# Design review of an antibody Fv against ATP synthase subunit delta

The target was ATP synthase subunit delta from Acidobacteriota, or possibly one domain of it.

Target sequence: MSRRVARPYAVALFEVTQREGVPALREIEGHLAAVSELFRHAPELLRVFEVPSVAPAAKRELVNTIAGTLSLRPEAQRMLIALEHHIRMRYLDEVVAFFRELVDRKEGIVRGRVEVPSRPDGEQVAALERALAVALGVRIELDVKVREELLAGFIVRVGSRVFDGSLLAQVRRFAASAAGE

Starting Fv: VH: EVQLQESGPSLVKPSQTLSLTCSVTGDSITSNYWSWIRKFPGNKLEYMGYISYNGNTYYHPSLKSRISITRDTSKNQHYLQLSSVTTEDTATYYCANDKNGYWGEGTLVTVSA VL: DIVLTQSPATLSVTPGDSVSLSCRASQSVEIGFHWYQQKSHESPRLLIKYATRLQSGIPSRFSGSGSGTDFTLSINSVETEDFGMYFCQQYYTYPFTFGGGTKLEIK

Modelled complex:
């Protein structure tokens, strides 16, 4: 439901900025994510946009203040103004998430998560990313999440797919076999 | 107004880790993308990677296994670490602000036994 | 990797001349393309952002044109402070790459 409301905003923003390239897209993603993070830490600011007794001009001034304080790109500021105007600021998190998906697709990146009992070194993570990339045919980036309740082993989540340590050994063997051919 | 200054050792031995600091004044490192770029002998430039306002990083694929870019927001600094260096890593290293194109003065790092 | 080919490698001119520097990309970078100047013993300076947008503080005698694969930096009436190296950069997609440079020199 919220994805249907957020999608048009994310698509419009992507189409306006994609000619500048991936760095511009990531900059705008980051600017909107910063506003979303601000609302997480100060939810009273987000609620201002939902209060009918607050004048539209005051809501607009709050958007302009946020944009100035965070040095937002004009495209990001315009997006916030559009959300304020349509009383849709509450969907900002979903807009950011969808926008990130669009940028990820442009880059050919698939994001995943690896859950481990203790933090691995970067070489271990990089090796796993390479193995998954070969097996899945896409560039993989993994976020590490430490889950101390895991006694041993690890779990990798990529989209809806779940790999345990045994499955990842199978993925590595498959990838090594394909590379040897 | 924005100023960037690289600091660190000018000589590093092969197999060691190269560590550099970028000190930023006139802007907060939480408001921009901050990158490392190096210039090899012969004027070849290589974009090594960046750290974003929220701490997300991007690294050049050829460096991904040995590069780390980190930050300390309380000191307004970001850092480059490049492990397992060889003489081919000898270059002038710059930190930069991607949005405005401001570069530091650069620091020459020589990798030699 | 997107290869940027700058030409000419060296351009010798007299102050007051107008010049154009070329950079060609091996595949389209649309407008994700920048021009830098680097004088001897100085850091690079951003001149043109996104192919055509003059950076604040840069003299108006500098201009950029092009999109896609073929880009031009123009300097109208070269001044003595303009001599040095000029680099193009694609900033459209990873990995970001630079051209090999054009040296603008007197005479």
């Amino acid at each position: 439901m919220s994805r249907r409301v957020a999608r048009p905003y994310a698509v419009a923003l992507f189409e306006v900025t994609q000619r500048e390239g991936v760095p511009a897209l990531r900059e705008i993603e980051g600017h909107l994510a910063a506003v979303s993070e601000l609302f997480r830490h100060a939810p009273e600011l987000l609620r201002v946009f939902e209060v009918p007794s607050v004048a539209p001009a005051a809501k607009r001034e709050l958007v302009n203040t946020i944009a100035g304080t965070l040095s937002l790109r004009p495209e990001a500021q315009r997006m916030l103004i559009a959300l304020e105007h349509h009383i849709r600021m509450r969907y900002l998190d979903e807009v950011v998430a969808f926008f990130r998906e669009l940028v990820d697709r442009k880059e050919g990146i698939v994001r995943g998560r690896v859950e481990v009992p203790s933090r691995p070194d970067g070489e271990q993570v990089a090796a796993l990313e390479r193995a998954l990339a070969v097996a899945l045919g896409v560039r993989i980036e993994l976020d590490v999440k430490v889950r101390e309740e895991l006694l041993a082993g690890f779990i990798v989540r990529v989209g809806s797919r779940v790999f345990d340590g045994s499955l990842l050994a199978q993925v590595r063997r498959f990838a090594a076999s394909a590379a040897g051919e | 107004e924005v100023q960037l200054q690289e600091s660190g050792p000018s000589l590093v031995k092969p197999s060691q880790t190269l560590s550099l600091t970028c000190s930023v004044t006139g802007d907060s490192i939480t408001s921009n993308y901050w990158s490392w770029i190096r210039k090899f002998p012969g004027n070849k430039l290589e974009y090594m990677g960046y750290i974003s306002y929220n701490g997300n990083t991007y690294y050049h694929p050829s460096l991904k296994s040995r590069i780390s870019i980190t930050r300390d927001t309380s000191k307004n600094q970001h850092y480059l670490q490049l492990s397992s260096v060889t003489t081919e890593d000898t270059a002038t290293y710059y930190c930069a602000n991607d949005k405005n194109g401001y570069w530091g003065e650069g620091t020459l790092v020589t990798v030699s036994a | 990797d997107i290869v940027l080919t700058q030409s000419p490698a060296t351009l010798s001119v007299t102050p007051g001349d107008s010049v154009s520097l070329s950079c060609r990309a091996s595949q389209s970078v649309e407008i994700g393309f920048h021009w830098y100047q680097q004088k001897s013993h100085e850091s690079p300076r951003l001149l043109i952002k996104y192919a055509t947008r003059l950076q604040s503080g840069i003299p108006s005698r500098f201009s950029g044109s092009g999109s896609g694969t073929d880009f031009t930096l123009s300097i109208n009436s070269v001044e003595t402070e303009d001599f040095g190296m000029y680099f193009c950069q694609q900033y459209y997609t990873y990995p970001f790459t630079f051209g090999g440079g054009t040296k603008l020199e007197i005479k």

The site lay along a largely helical stretch from Arg19 to Gly30, where charged side chains flanked the nonpolar Val22 and Pro23, with Lys106 and Glu107 nearby. Binder residues are labelled VH or VL, and unlabelled residues belong to the target. Numbering is sequential along each chain.

All structures and changes in binding were computed, and none was checked by experiment. Each design was built from and compared with the current lead, initially the starting Fv.

## Design 1: VL Tyr91Ala/Tyr94Asp

VL Tyr91Ala/Tyr94Asp was predicted to diminish binding sharply. In CDR-L3, VL Tyr91 had rested against Pro23, and VL Tyr94 against Val22 and Glu107. The variant could not be placed reliably on the target, so its contacts were unknown. Removing both rings probably uncovered the nonpolar patch, and the aspartate may have repelled Glu107.

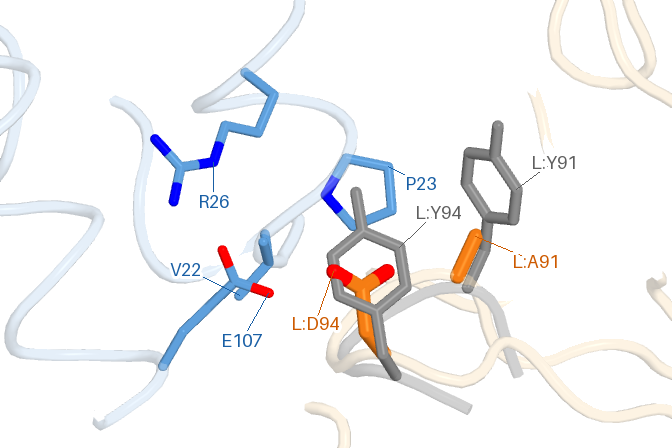
VL Tyr91Ala/Tyr94Asp overlaid on the lead's pose, with old side chains gray, new ones orange, and target Val22, Pro23, Arg26 and Glu107 blue. In every panel, a dashed line is a polar contact in that particular model; some don't hold up in repeat predictions, and the text doesn't count them.

## Design 2: VL Ile31Lys/Arg53Thr

VL Ile31Lys/Arg53Thr greatly diminished predicted binding. VL Ile31 in CDR-L1 had lain against Arg19 and Glu20, with a backbone hydrogen bond to Arg19, while VL Arg53 in CDR-L2 had formed a salt bridge with Glu20. No dependable complex emerged. Lysine plausibly brought positive charge too near Arg19, and threonine could not sustain the bridge.

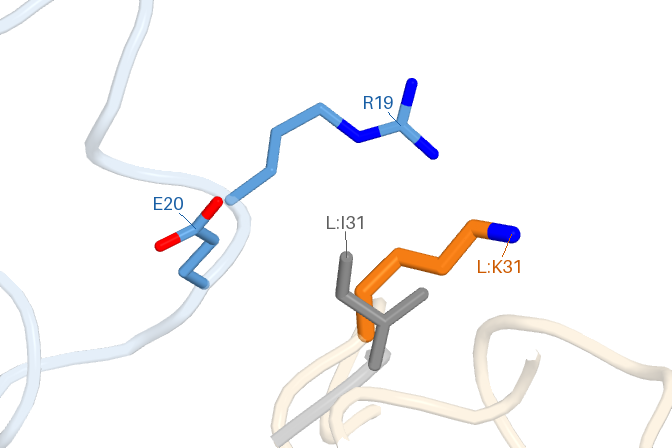
VL Ile31Lys beside Arg19 and Glu20.

## Design 3: VL Tyr94Asp/Pro95Leu

Binding was predicted to diminish steeply with VL Tyr94Asp/Pro95Leu. The ring that met Val22 and Glu107 was removed, and the Fv's position became uncertain. VL Pro95 had made no lasting target contact, but proline here often shapes CDR-L3, so leucine may have disturbed the loop.

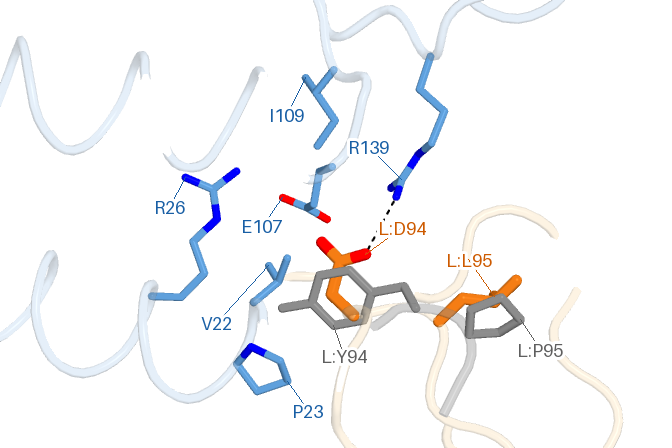
VL Tyr94Asp/Pro95Leu near Val22, Pro23, Glu107 and Arg139.

## Design 4: VH Lys99Phe/Gly101Tyr

VH Lys99Phe/Gly101Tyr was predicted to boost binding greatly, and this CDR-H3 variant became the current lead. VH Lys99 had only grazed Glu27, His31 and Ser71, whereas phenylalanine settled against Arg26 and Glu27. Elsewhere, VL Tyr94 traded contact with Glu107 for Pro23.

A ring can cover the hydrocarbon stems of charged side chains, and this one may also have relieved repulsion from Arg26. VH position 101 made no steady target contact before or after, but tyrosine could have stiffened the loop, so neither replacement could be credited alone.

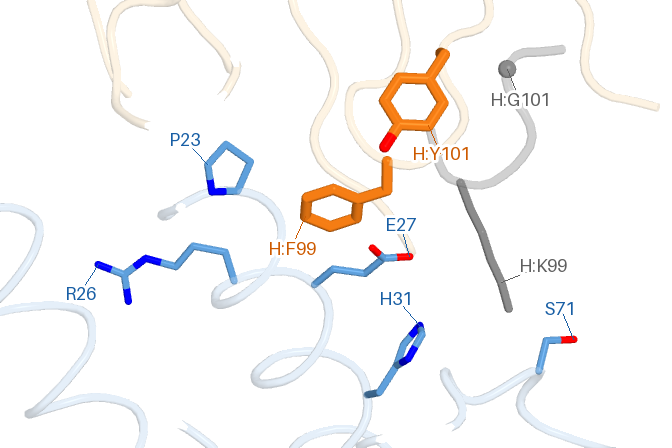
VH Lys99Phe/Gly101Tyr with Pro23, Arg26, Glu27, His31 and Ser71.

## Design 5: VH Tyr50Gln/Phe99Asn

Against the new lead, VH Tyr50Gln/Phe99Asn was predicted to diminish binding severely. VH Tyr50 in CDR-H2 had merely brushed Arg139, while VH Phe99 had covered Arg26 and Glu27. The variant had no trustworthy placement. Small, polar asparagine probably could not match the ring's surface, although the glutamine may also have contributed.

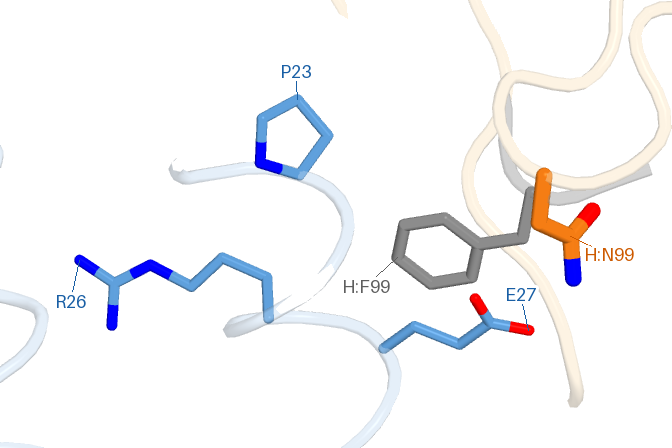
VH Phe99Asn overlaid on the lead's pose beside Pro23, Arg26 and Glu27.

## Design 6: VL Ile31Asn/Tyr94Asp

With VL Ile31Asn/Tyr94Asp, predicted binding was much diminished. VL Ile31 had contacted Arg19 and Glu20, and VL Tyr94 had contacted Val22 and Pro23. The new contacts could not be established. Asparagine could in principle keep the backbone hydrogen bond to Arg19, so lost nonpolar surface was a plausible cause.

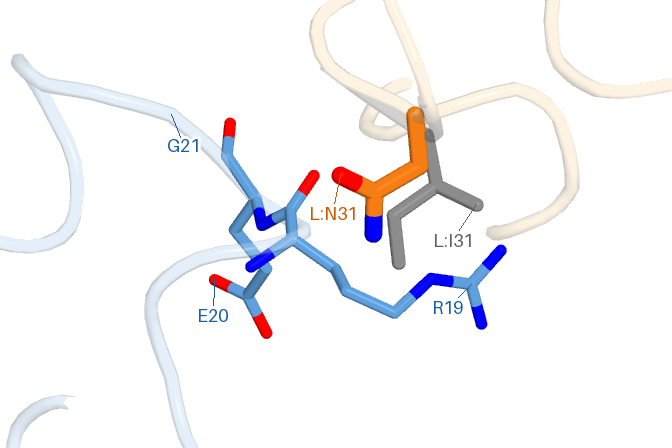
VL Ile31Asn overlaid on the lead's pose beside Arg19, Glu20 and Gly21.

## Design 7: VL Tyr91Ala/Tyr94Asp

Repeated on the current lead, VL Tyr91Ala/Tyr94Asp was again predicted to diminish binding sharply. Both rings had touched Pro23, with VL Tyr94 also reaching Val22, and without them no clear binding mode appeared. The revised CDR-H3 apparently could not compensate for losing this cover.

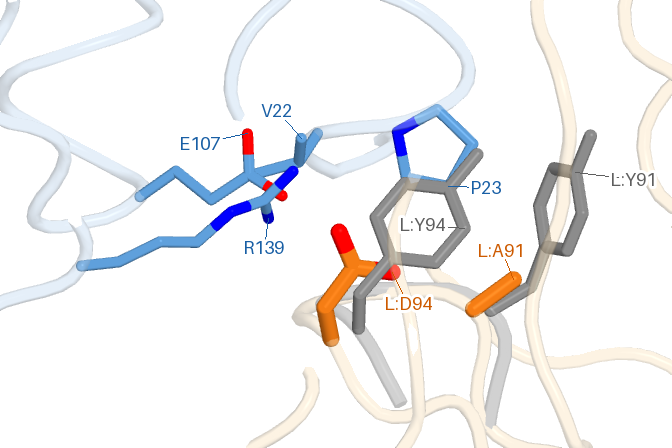
VL Tyr91Ala/Tyr94Asp overlaid on the lead's pose near Val22, Pro23, Glu107 and Arg139.

## Design 8: VL Glu30Leu/Tyr50Gln

The prediction for VL Glu30Leu/Tyr50Gln was greatly diminished binding. VL Glu30 had formed a salt bridge with Arg19, and VL Tyr50 had leaned on Glu20 and Ala24. The variant's arrangement was unresolved. Leucine cannot pair with arginine's charge and glutamine lacks a broad flat face, so both may have loosened this end of the site.

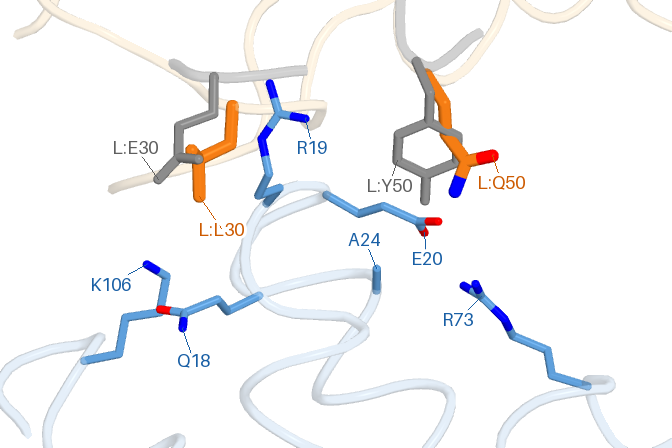
VL Glu30Leu/Tyr50Gln overlaid on the lead's pose near Arg19, Glu20 and Ala24.

## Design 9: VH Tyr33Lys/Tyr53Phe

VH Tyr33Lys/Tyr53Phe was predicted to diminish binding by a wide margin. VH Tyr33 in CDR-H1 had lain along Arg26, and VH Tyr53 in CDR-H2 against Gly30. No reliable complex was obtained. Lysine beside arginine suggested charge repulsion, but the effect of the milder phenylalanine replacement was not isolated.

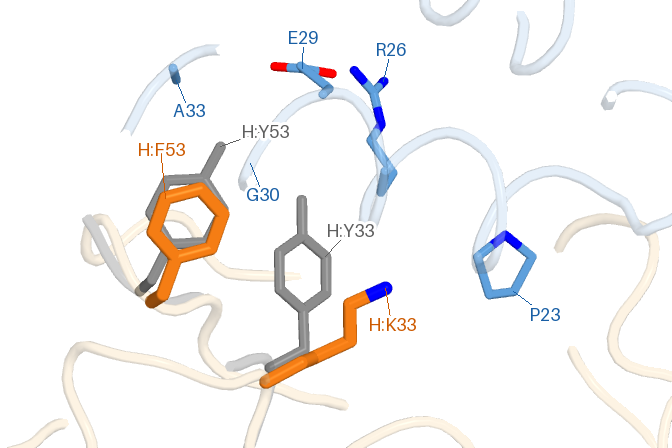
VH Tyr33Lys/Tyr53Phe overlaid on the lead's pose near Arg26, Glu29, Gly30 and Ala33.

## Design 10: VH Tyr50His/Tyr53Phe

Predicted binding diminished steeply with VH Tyr50His/Tyr53Phe. VH Tyr50 had only skimmed Arg139, VH Tyr53 had rested on Gly30, and both replacements kept a ring, yet the Fv could no longer be positioned with confidence. These modest contacts did not explain so large a loss.

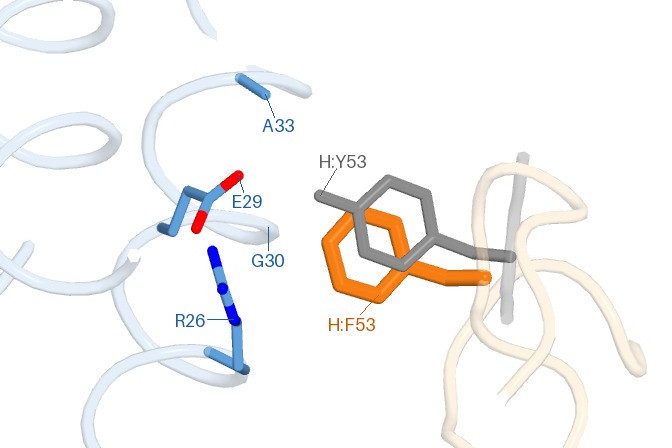
VH Tyr53Phe overlaid on the lead's pose near Arg26, Glu29, Gly30 and Ala33.

## Design 11: VH Phe99Ile/VL Tyr50Phe

VH Phe99Ile/VL Tyr50Phe was predicted to diminish binding strongly. VH Phe99 had met Arg26 and Glu27, and VL Tyr50 had met Glu20 and Ala24, but their replacements' contacts were uncertain. Together with the lysine and asparagine results, this suggested that VH position 99 needed a flat ring more than simple hydrophobicity. The lost VL hydroxyl remained another possible cause.

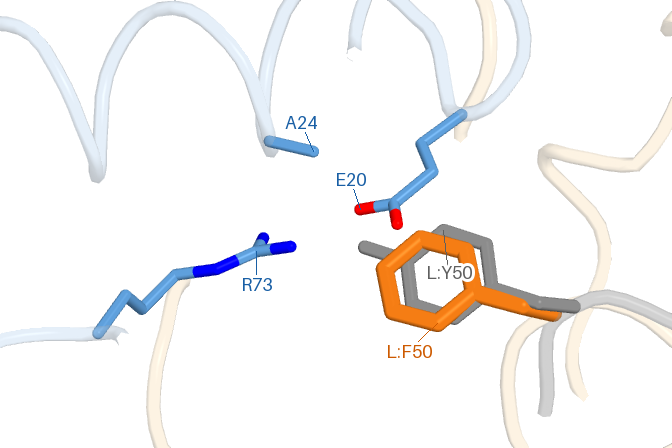
VL Tyr50Phe with Glu20, Ala24 and Arg73.

## Design 12: VH Tyr59Pro/VL Tyr91Phe

VH Tyr59Pro/VL Tyr91Phe was predicted to boost binding, and both replacements joined the current lead. VL Phe91 kept the contact with Pro23 and gained a backbone hydrogen bond to Val22. In CDR-H2, VH Tyr59 had made no steady contact, and proline only grazed Arg139 and Glu141.

The Fv also shifted on the target. VH Tyr33 gained a hydrogen bond to the Arg26 backbone, and VH Tyr50 gained hydrogen bonds to Arg26 and Glu107. Meanwhile VH Phe99 left Glu27, and VL Tyr92 lost its Gly21 contact and its backbone bond to Val22. The benefit may have come from this reseating, which either replacement could have caused.

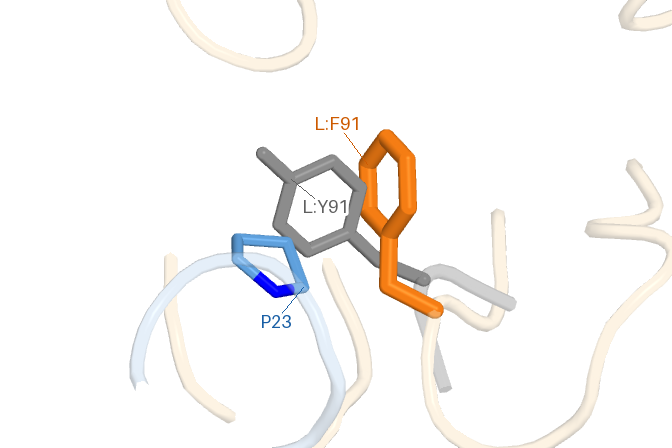
VL Tyr91Phe beside Pro23.

## Design 13: VH Tyr33Ala/Tyr50Asn

VH Tyr33Ala/Tyr50Asn severely diminished predicted binding. Both tyrosines had hydrogen-bonded to Arg26, and VH Tyr50 also to Glu107. The variant found no well-defined position. Alanine offers neither ring nor hydroxyl, and asparagine, though able to form hydrogen bonds, was probably too short to reach the same partners.

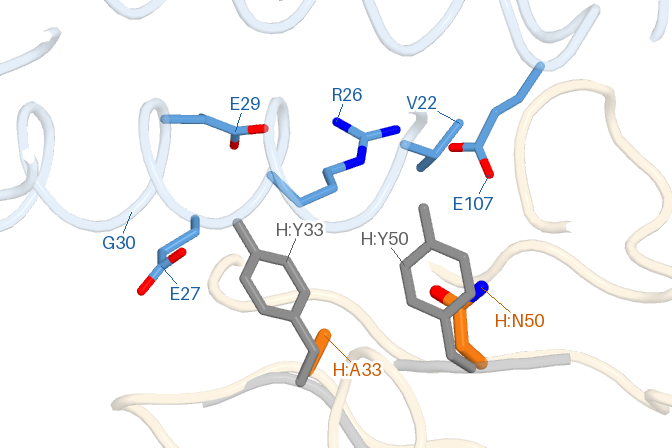
VH Tyr33Ala/Tyr50Asn overlaid on the lead's pose near Val22, Arg26 and Glu107.

## Design 14: VH Tyr33Glu/VL Glu30Trp

Binding was predicted to diminish greatly with VH Tyr33Glu/VL Glu30Trp. The pair removed the ring against Arg26 and the salt bridge to Arg19, leaving the new interface in doubt. Glutamate might have paired with Arg26, but like lysine and alanine at this position it lacked tyrosine's shape. Bulky tryptophan may also have crowded Arg19.

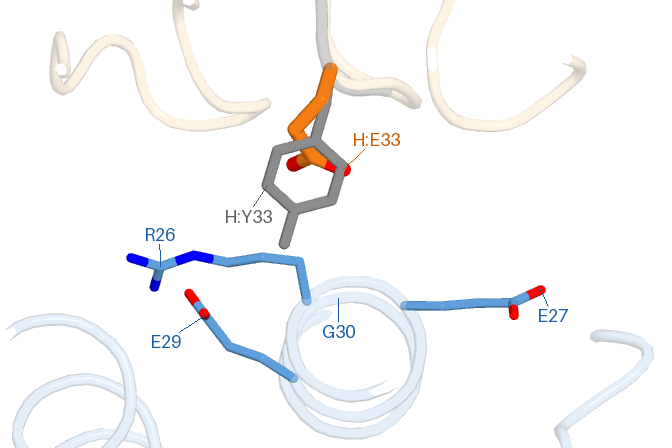
VH Tyr33Glu overlaid on the lead's pose near Arg26, Glu27, Glu29 and Gly30.

## Design 15: VH Tyr58Glu/VL Arg53Tyr

VH Tyr58Glu/VL Arg53Tyr was predicted to diminish binding sharply. VH Tyr58 in CDR-H2 had hydrogen-bonded to Arg26 and Asp104 while also touching Ile109 and Arg111, and VL Arg53 had paired with Glu20. No credible placement resulted. Glutamate probably lost the ring's packing and repelled Asp104, while tyrosine could not replace the salt bridge.

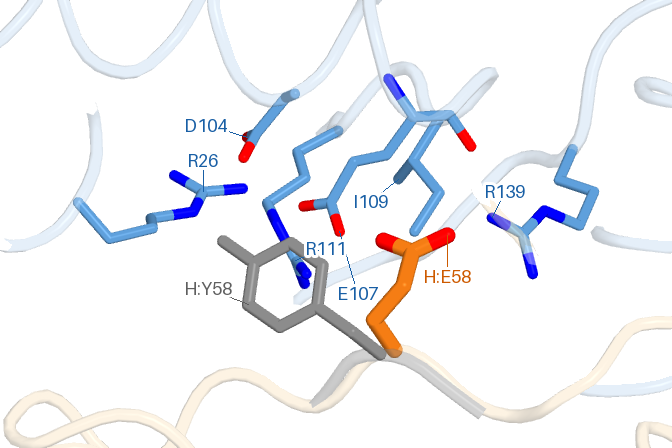
VH Tyr58Glu overlaid on the lead's pose near Arg26, Asp104, Ile109 and Arg111.

## The final design

Design 12 was the best overall, with a confidently modelled interface and predicted binding far above that of the starting Fv. It carried VH Tyr59Pro/Lys99Phe/Gly101Tyr and VL Tyr91Phe.

Final Fv: VH: EVQLQESGPSLVKPSQTLSLTCSVTGDSITSNYWSWIRKFPGNKLEYMGYISYNGNTYPHPSLKSRISITRDTSKNQHYLQLSSVTTEDTATYYCANDFNYYWGEGTLVTVSA VL: DIVLTQSPATLSVTPGDSVSLSCRASQSVEIGFHWYQQKSHESPRLLIKYATRLQSGIPSRFSGSGSGTDFTLSINSVETEDFGMYFCQQFYTYPFTFGGGTKLEIK

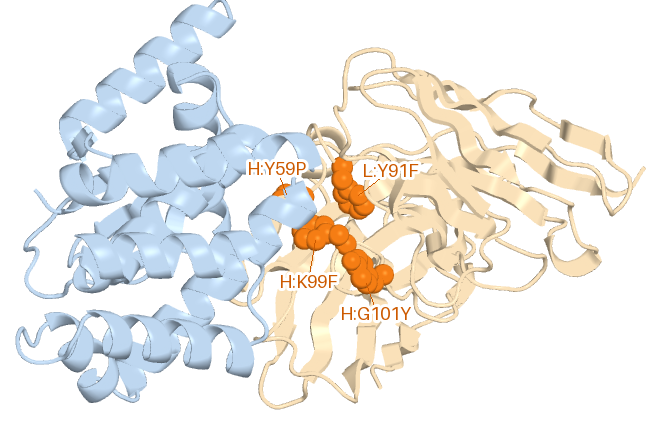
The final complex, with the target pale blue, the binder pale orange, and side chains that differ from the start as orange spheres.

## What this target wants from a binder

The predictions favored an aromatic centre with complementary charges at its edges. Because replacements always came in pairs, the preference at each position was an inference.

Around Arg26, they favored phenylalanine at VH 99 and tyrosines, able both to pack and to form hydrogen bonds, at VH 33, 50 and 58. VH Tyr53 extended this surface, hydrogen-bonding to Glu29 and Arg100 in the final model. In CDR-L3, VL Phe91 and VL Phe96 covered Pro23 and Val22, while VL Tyr94 ended up against Glu107 and Arg139.

At the edges, the favored arrangement kept acidic VL Glu30 opposite Arg19 and basic VL Arg53 opposite Glu20, supported by nonpolar VL Ile31 and aromatic VL Tyr50. Framework VH Lys64 paired with Glu141 but was never varied.

The predictions argued against exchanging interface rings for small or charged side chains, breaking the VL salt bridges, and placing like charges together. Even tyrosine to phenylalanine called for care, since it accompanied a predicted gain at VL 91 but large predicted losses at VH 53 and VL 50.